# Antibody variants against a gliding motility-associated protein

The target is a gliding motility-associated C-terminal domain-containing protein from Bacteroidota.

Target sequence: MIQNETEETEIRQPTFSIPNIFTPNGDNINDFFVIEQIPDIESSHLYIYNLSGRVLYEKMNYKNDWNGNHLPDGVYLYIYKFIYKGNEFIRKGTLTIKRR

Starting VH and VL, each numbered sequentially: VH: QVQLTESGPGLVAPSQSLSITCTVSGFSLTNADMHWVRQPPGKGLEWLVVIEPDGSKAYNSALKSRLSISKDNSKSQVFLKMNSLQTDDTAMYYCARMRNRYYWGQGTTLTVSS VL: DIELTQSPATLSVTPGDSVSLSCRASQSVIAYLHWYQQKSHESPRLLIKYARYLQSGIPSRFSGSGSGTDFTLSINSVETEDFGMYFCQQSWENPYTFGGGTKLEIK

Predicted complex (target, then binder):
């Protein structure tokens, strides 16, 4: 069966900042993992993994309130899924926790 | 234009295996999640399996022991195999893309009967 | 598995009526809920993705709303080509699941 693709306005991945480091040492500077909030992002979901792939933190509709809690200083992975203007997008990257 | 075409055996005896091919045109399998979904006559839809763009897979756990999925990106083909067929596996079998861009094949009927 | 419960099972209407179809999830799917139409002997056709986004080529009389566990498909002024089955589907977690459907039929 032929399915003619109706011309849709192309929805491109939005540009916004996700940091690769934060310093949760209690000095009120970069104490939380803060993802830049932009309009039209909805239904976001954040995962933090260690390098072996184990989920260490998961949050639906992340509120920029995670301080790394008990995790040692080091390098971690994040996956950030979200809906933007009717499409799902996924951002992935590394995240360094450094309290010193 | 996007086209998904399922090709399968039609009629199979119980205990045999099903092999179905989905041939795709209009997009690259390296960018697409490809799913198999079935529908018994007069009944609802049951999701079976997905193969992701990177080749990772997820299965309906109730059927996982009998299912396998693979693809050939260069031939634009997705393959479903189901072992140990029984009469209640009789259904229309669809391949589909089901994330952001949504396309369904016309389906191919499988009848499992002696 | 996330169970999707659709109601009513059958909805008998006259062309020109406006209707609402319900889909309830057994746990939150946030906005990962999609609506399909299926006519006899045809493949499912996507109407609405991610709760409220109308698919290209679908008439504007169709709309979707809801989040979390409760979702609604609305058809404003039903036309004769709208009769058939309607399914909701969630893509929040594997396995993807479908509702049992609502049959929209002529009164």
């Amino acid at each position: 069966m032929i399915q003619n693709e109706t011309e849709e306005t192309e929805i491109r991945q939005p540009t916004f900042s996700i940091p690769n480091i934060f310093t949760p040492n209690g000095d009120n500077i970069n104490d939380f993992f803060v993802i830049e909030q932009i309009p039209d992002i909805e239904s976001s979901h954040l995962y933090i993994y260690n390098l072996s792939g184990r989920v260490l933190y998961e949050k639906m509709n992340y509120k920029n309130d995670w301080n790394g809690n008990h995790l040692p200083d080091g390098v971690y992975l994040y996956i950030y899924k979200f809906i933007y203007k009717g499409n799902e997008f996924i951002r992935k990257g590394t995240l360094t926790i450094k309290r010193r | 234009q996007v086209q998904l075409t399922e090709s399968g055996p039609g009629l199979v005896a119980p205990s045999q295996s099903l092999s179905i091919t989905c041939t795709v045109s209009g997009f690259s399998l390296t960018n697409a999640d490809m799913h198999w979904v079935r529908q018994p006559p007069g009944k609802g839809l049951e999701w079976l399996v997905v193969i992701e763009p990177d080749g990772s897979k997820a299965y309906n756990s109730a059927l996982k022991s009998r299912l396998s999925i693979s693809k050939d990106n260069s031939k634009s083909q997705v393959f479903l195999k189901m072992n140990s067929l029984q009469t209640d596996d009789t259904a229309m079998y669809y391949c589909a893309r089901m994330r952001n861009r949504y396309y369904w094949g016309q389906g191919t009927t499988l009848t499992v009967s002696s | 598995d996330i169970e999707l419960t659709q109601s009513p099972a059958t909805l008998s209407v006259t062309p020109g009526d406006s209707v609402s179809l319900s889909c309830r999830a057994s746990q939150s799917v946030i906005a990962y809920l999609h609506w399909y139409q299926q006519k006899s002997h045809e493949s499912p056709r996507l109407l609405i993705k991610y709760a409220r986004y109308l698919q290209s080529g679908i008439p504007s009389r169709f709309s979707g709303s809801g989040s979390g566990t409760d979702f609604t498909l609305s058809i404003n002024s039903v036309e004769t080509e709208d009769f058939g089955m309607y399914f909701c589907q969630q893509s929040w977690e594997n396995p993807y699941t479908f509702g049992g459907g609502t049959k929209l039929e002529i009164k």

Every structure and binding outcome here is a computed prediction, and nothing has been measured in an assay.

## The heavy-chain loop

Problem: VH R101, in CDR-H3, forms a salt bridge with target E5. Would we regret ordering VH R101→G?

Solution: Probably; predicted binding gets far worse, and the starting design remains the incumbent. The antibody can no longer be placed reliably on the target. Glycine may leave the loop too flexible and short of reach, though this does not show that the charge itself is needed.

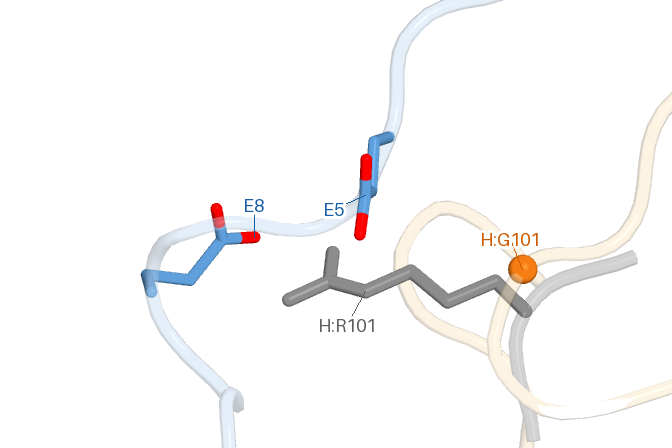
VH R101→G near target E5 and E8, with the old side chain gray, the new one orange and target residues blue. These views use one predicted model apiece and draw its polar contacts as dashes; the description keeps to bonds found in a majority of the models.

## The light-chain face

Problem: VL Y32, in CDR-L1, lies against target I83 and E88 and hydrogen-bonds to E88. Is the predicted effect of VL Y32→F on affinity positive, negative or null?

Solution: Positive, and this variant becomes the incumbent. The hydrogen bond goes, but the ring keeps both neighbours and adds target K81, while VL K49 gains a bond to the target G86 backbone. The site seems to value a nonpolar ring more than a hydroxyl, which is costly to strip of water.

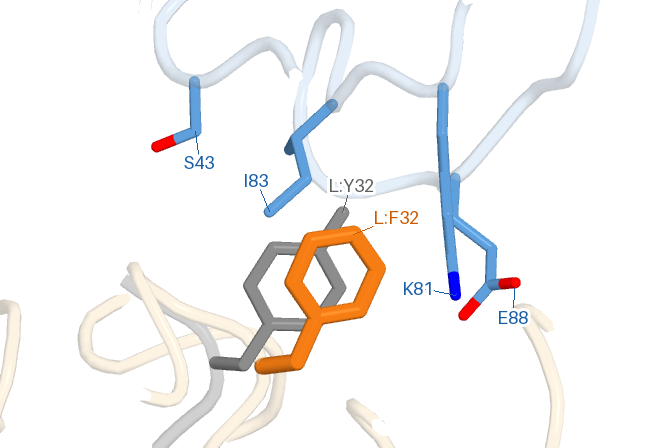
VL Y32→F among target K81, I83 and E88.

Problem: VL S28, in CDR-L1, touches target M60, and VL W92, in CDR-L3, rests on target H45 and K81. Is VL S28→F + W92→H predicted to strengthen or weaken binding?

Solution: To weaken it, so the incumbent stays. VL F28 still touches M60, and VL H92 hydrogen-bonds to H45 in place of tryptophan's packing. Lost nonpolar contact may be the cost, but the substitutions cannot be judged separately.

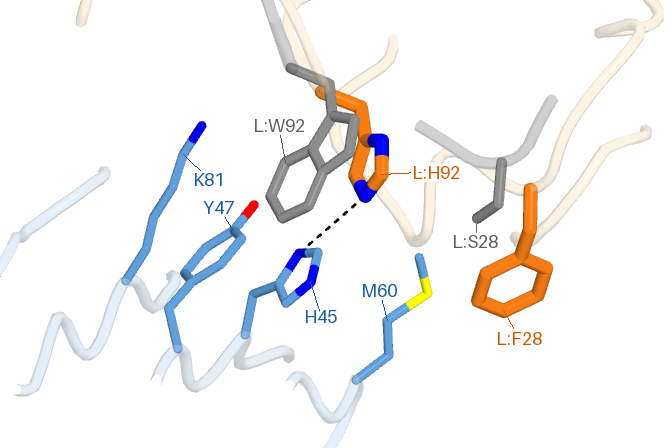
VL S28→F + W92→H with target H45, M60 and K81.

Problem: VL I30, in CDR-L1, contacts target S43, H45 and M60. Is VL I30→V an order we would regret?

Solution: Not really; predicted binding is about unchanged, and we keep the incumbent. Valine reaches only S43, which suggests that isoleucine's other contacts contribute little.

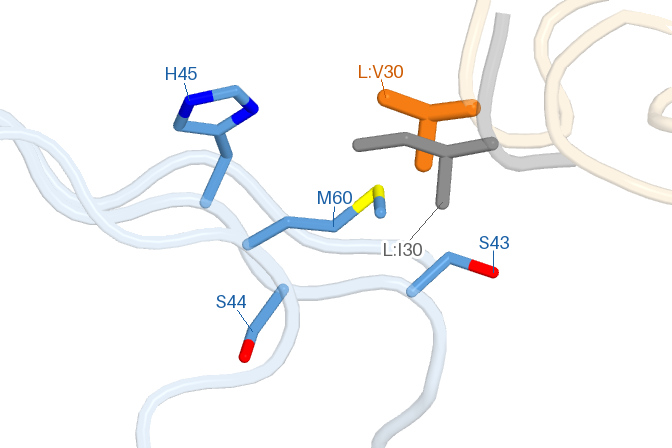
VL I30→V beside target S43, H45 and M60.

## CDR-H3 and the adjoining light-chain loops

Problem: In CDR-H3, VH N100 sits against target N87 and E88 and hydrogen-bonds to the E88 backbone, while VH Y103 rests on target Q3. Is the expected effect of VH N100→S + Y103→K positive, negative or null?

Solution: Strongly negative, and the incumbent holds. No trustworthy binding arrangement emerges. Serine may be too short for the backbone bond, and lysine lacks tyrosine's flat face; either could be responsible.

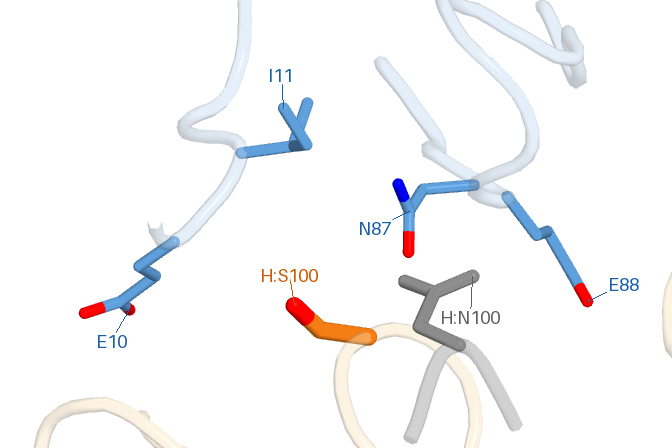
VH N100→S near target N87 and E88.

Problem: VL F32 nestles among target K81, I83 and E88. Should we expect VL F32→N to strengthen or weaken binding?

Solution: To weaken it, so phenylalanine stays. Asparagine only grazes target S43 and I83, and VH R99 loses its salt bridge to target E88. A small polar group probably underfills this site, unsettling its neighbours too.

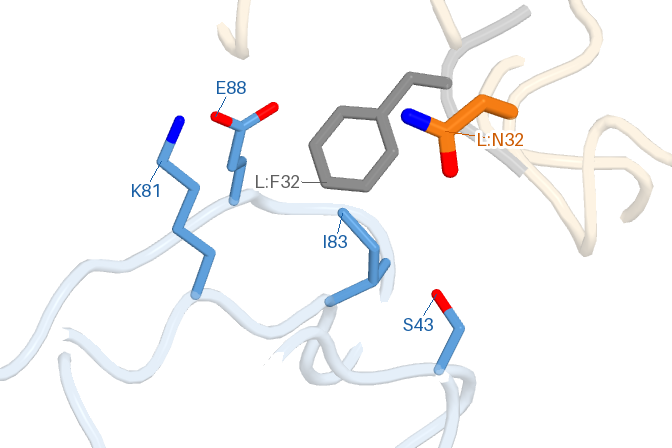
VL F32→N among target S43, K81, I83 and E88.

Problem: VH Y103 touches target Q3; VL I30 touches target S43, H45 and M60; and VL F32 touches target K81, I83 and E88. Would we regret VH Y103→G + VL I30→H + VL F32→I?

Solution: Probably; modelled binding falls sharply, and the incumbent stands. The position of the antibody becomes uncertain. Removing aromatic rings from both chains is a plausible cause, but no single substitution can be blamed.

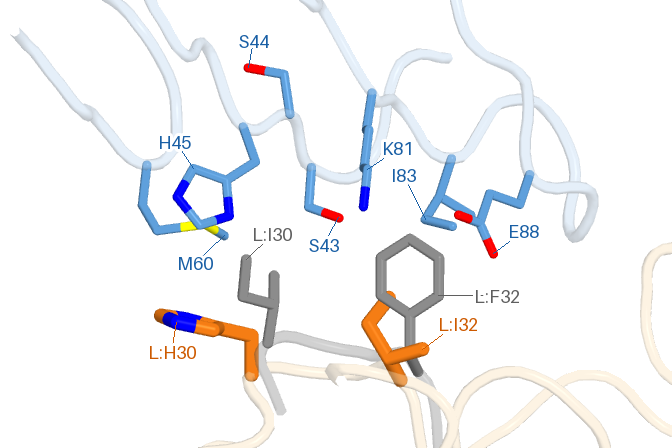
VL I30→H and F32→I with target S43, H45, M60, K81, I83 and E88.

Problem: VH R101 still pairs with target E5, and VL I30 still meets target S43, H45 and M60. Is the computed effect of VH R101→Y + VL I30→G on affinity positive, negative or null?

Solution: Positive, and both substitutions enter the incumbent. Tyrosine gives up the salt bridge, lies along target E8 and I11, and hydrogen-bonds to the target T9 backbone. VH N100 also reaches I11. Glycine hardly contacts the target, but the neighbouring VL A31 backbone now bonds to S43. The ring may seat CDR-H3 while glycine lets CDR-L1 approach, though the credit cannot be divided.

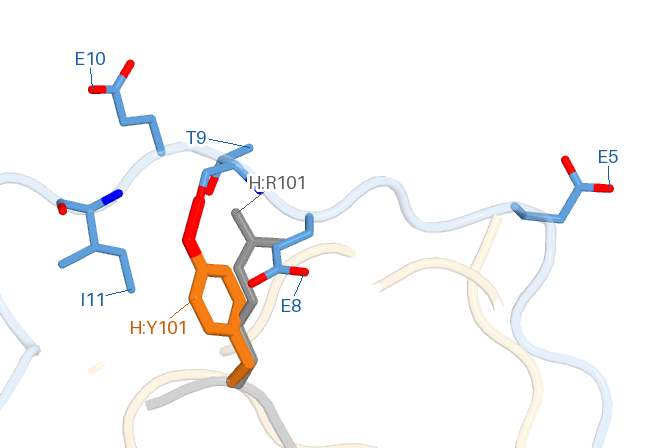
VH R101→Y beside target E5, E8, T9 and I11.

Problem: VH N100 contacts target I11, N87 and E88. VL Y50, in CDR-L2, covers target I83 and G86 through E88. Both hydrogen-bond to E88. Is VH N100→Y + VL Y50→W predicted to strengthen or weaken binding?

Solution: To weaken it greatly, leaving the incumbent in place. The prediction settles on no dependable complex. Both side chains grow beside the same stretch of target, so crowding is a reasonable guess.

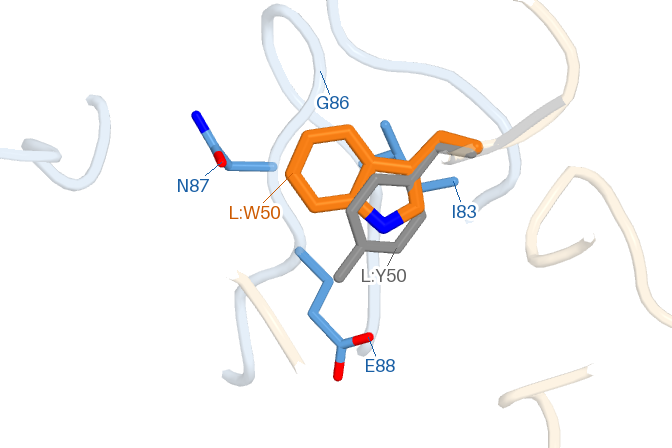
VL Y50→W laid onto the earlier design's pose, with target I83, G86, N87 and E88.

## CDR-L1 and CDR-L3 near target M60

Problem: VL V29, in CDR-L1, makes no lasting contact with the target. Would we regret ordering VL V29→I?

Solution: Not really; expected binding stays about level, and the incumbent is retained. Isoleucine makes no lasting contact either, so its extra carbon probably has little to act on.

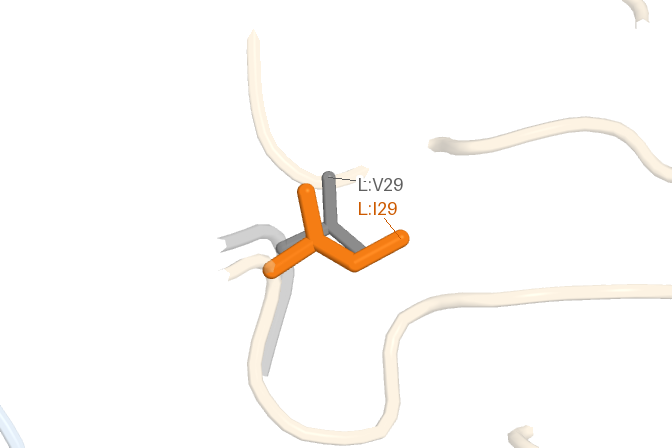
VL V29→I, with no target residue close enough to draw.

Problem: VL W92 now rests on target H45 and M60, and its backbone hydrogen-bonds to target K81. Is the predicted effect of VL W92→L positive, negative or null?

Solution: Positive, and leucine joins the incumbent. It keeps the same contacts, while VL F32 gains target F82. A smaller hydrophobic side chain may let the nearby ring settle closer.

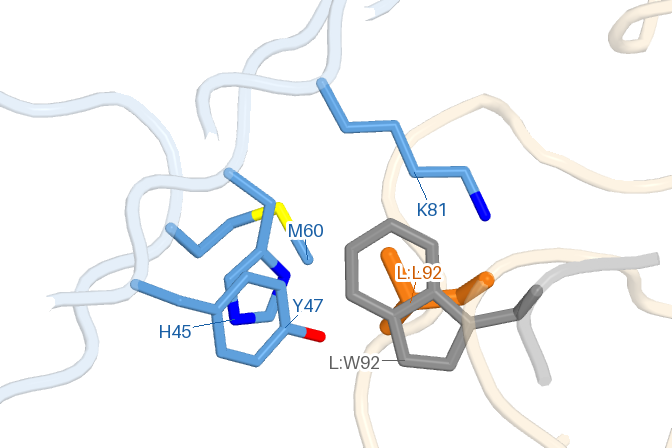
VL W92→L with target H45, M60 and K81.

Problem: In this incumbent, VL V29 brushes target M60. Is VL V29→I now predicted to strengthen or weaken binding?

Solution: Neither; predicted binding stays about the same, and valine remains. Isoleucine also just brushes M60, apparently too marginal a contact to matter.

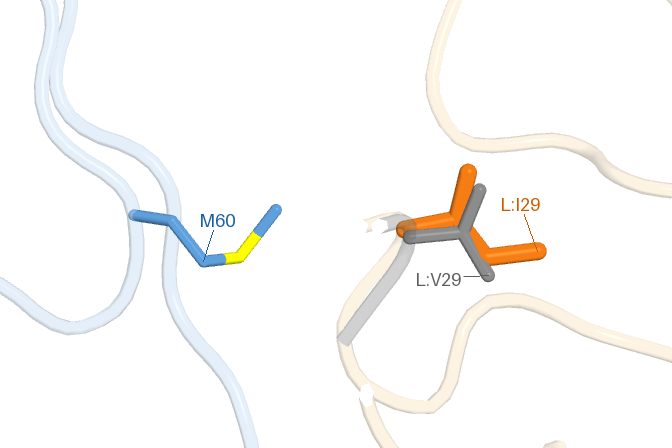
VL V29→I near target M60.

## Around target E42 and E88

Problem: VL K49, a framework residue just before CDR-L2, hydrogen-bonds to target N87. Is VL K49→E an order we would regret?

Solution: Probably; predicted binding is much worse, so the incumbent keeps lysine. No convincing placement is found. Glutamate is shorter, cannot donate that hydrogen bond, and brings negative charge toward an acidic target, any of which could hurt.

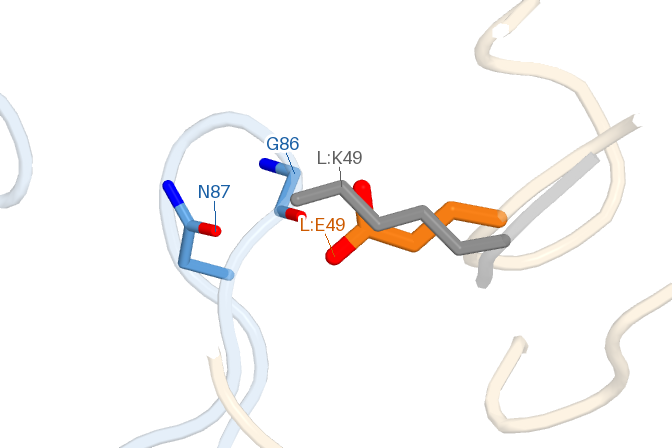
VL K49→E laid onto the earlier design's pose, with target G86 and N87.

Problem: VH R99, in CDR-H3, forms a salt bridge with target E88, to which VL Y50 hydrogen-bonds. VL Y53, in CDR-L2, bonds to target E42 and touches target K85 and G86. Is the modelled effect of VH R99→K + VL Y50→V + VL Y53→H on affinity positive, negative or null?

Solution: Positive, and all three pass into the incumbent. VH K99 touches E88 without a salt bridge. VL V50 keeps target I83, G86 and E88 but loses N87 and the hydrogen bond. VL H53 retains the E42 bond and lets go of K85. Meanwhile VL H34 and S91 gain hydrogen bonds to E88, and VL E93 gains one to target Y47. Smaller side chains may let E88 reach new partners, though no substitution is tested alone.

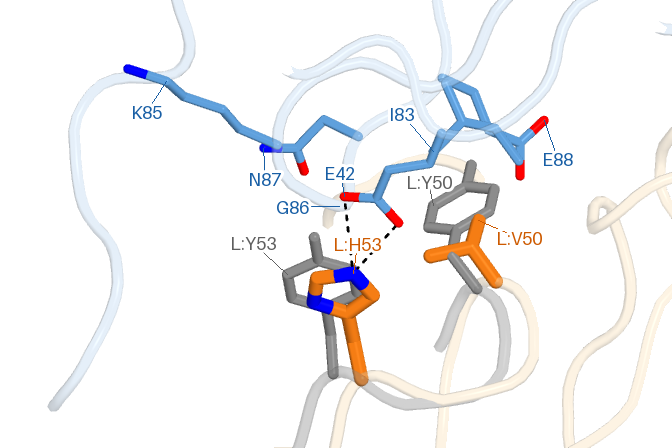
VL Y50→V and Y53→H with target E42, I83, G86 and E88.

Problem: VL R52, in CDR-L2, forms a salt bridge with target E42. Is VL R52→K expected to strengthen or weaken binding?

Solution: Neither; the prediction hardly moves, and the incumbent keeps arginine. Lysine only skims E42, so the bridge may be worth little, perhaps because water competes for both charges.

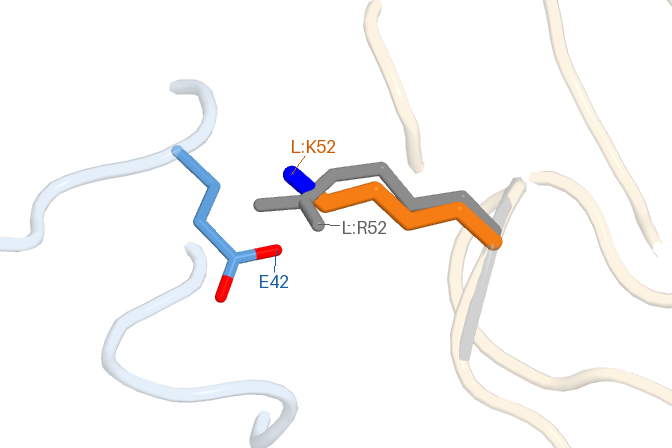
VL R52→K beside target E42.

Problem: VL V29 brushes target M60, while VL F32 contacts target K81, F82, I83 and E88. Would we regret VL V29→W + F32→L?

Solution: Probably; computed binding drops steeply, and the incumbent stands. Tryptophan reaches target S44, H45 and M60, but leucine loses K81 and F82. The antibody shifts, breaking the VL A31 bond to S43 and rearranging the contacts of VH Y101. Added bulk, the missing ring or both may displace it.

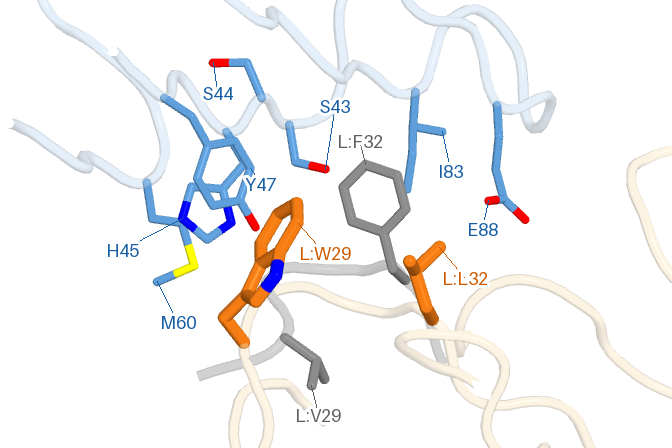
VL V29→W + F32→L with target S43, S44, H45, M60, I83 and E88.

## The assembled interface

The best design carries VH R99→K + R101→Y and VL I30→G + Y32→F + Y50→V + Y53→H + W92→L. It is predicted to bind far better than the starting antibody, with a confidently modelled interface.

Its sequences are: VH: QVQLTESGPGLVAPSQSLSITCTVSGFSLTNADMHWVRQPPGKGLEWLVVIEPDGSKAYNSALKSRLSISKDNSKSQVFLKMNSLQTDDTAMYYCARMKNYYYWGQGTTLTVSS VL: DIELTQSPATLSVTPGDSVSLSCRASQSVGAFLHWYQQKSHESPRLLIKVARHLQSGIPSRFSGSGSGTDFTLSINSVETEDFGMYFCQQSLENPYTFGGGTKLEIK

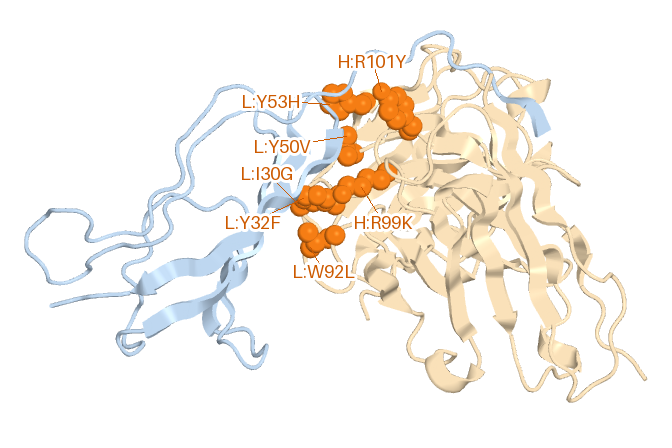
The whole final complex, with the target pale blue, the binder pale orange and side chains that differ from the start as orange spheres.

The predictions favor a binder that surrounds target K81 through E88. That means a nonpolar aromatic ring at VL 32, a compact hydrophobe at VL 92 against target H45, lysine at VL 49 for target N87, and hydrogen-bonding partners for E88, here VL H34, VL S91 and VH N100. They also favor tyrosine at VH 101 along target E8 to I11 together with glycine at VL 30, and the combination of VH K99, VL V50 and VL H53. VH Y103 against target Q3 looks worth keeping, although, like VH N100, it is changed only alongside other positions.

Conservative substitutions at VL 29, 30 and 52 make little predicted difference. The predictions disfavor glycine at VH 101, glutamate at VL 49, asparagine at VL 32, and enlarging VH 100 and VL 50 together. Overall, they suggest that a close fit matters more on this acidic target than preserving every salt bridge.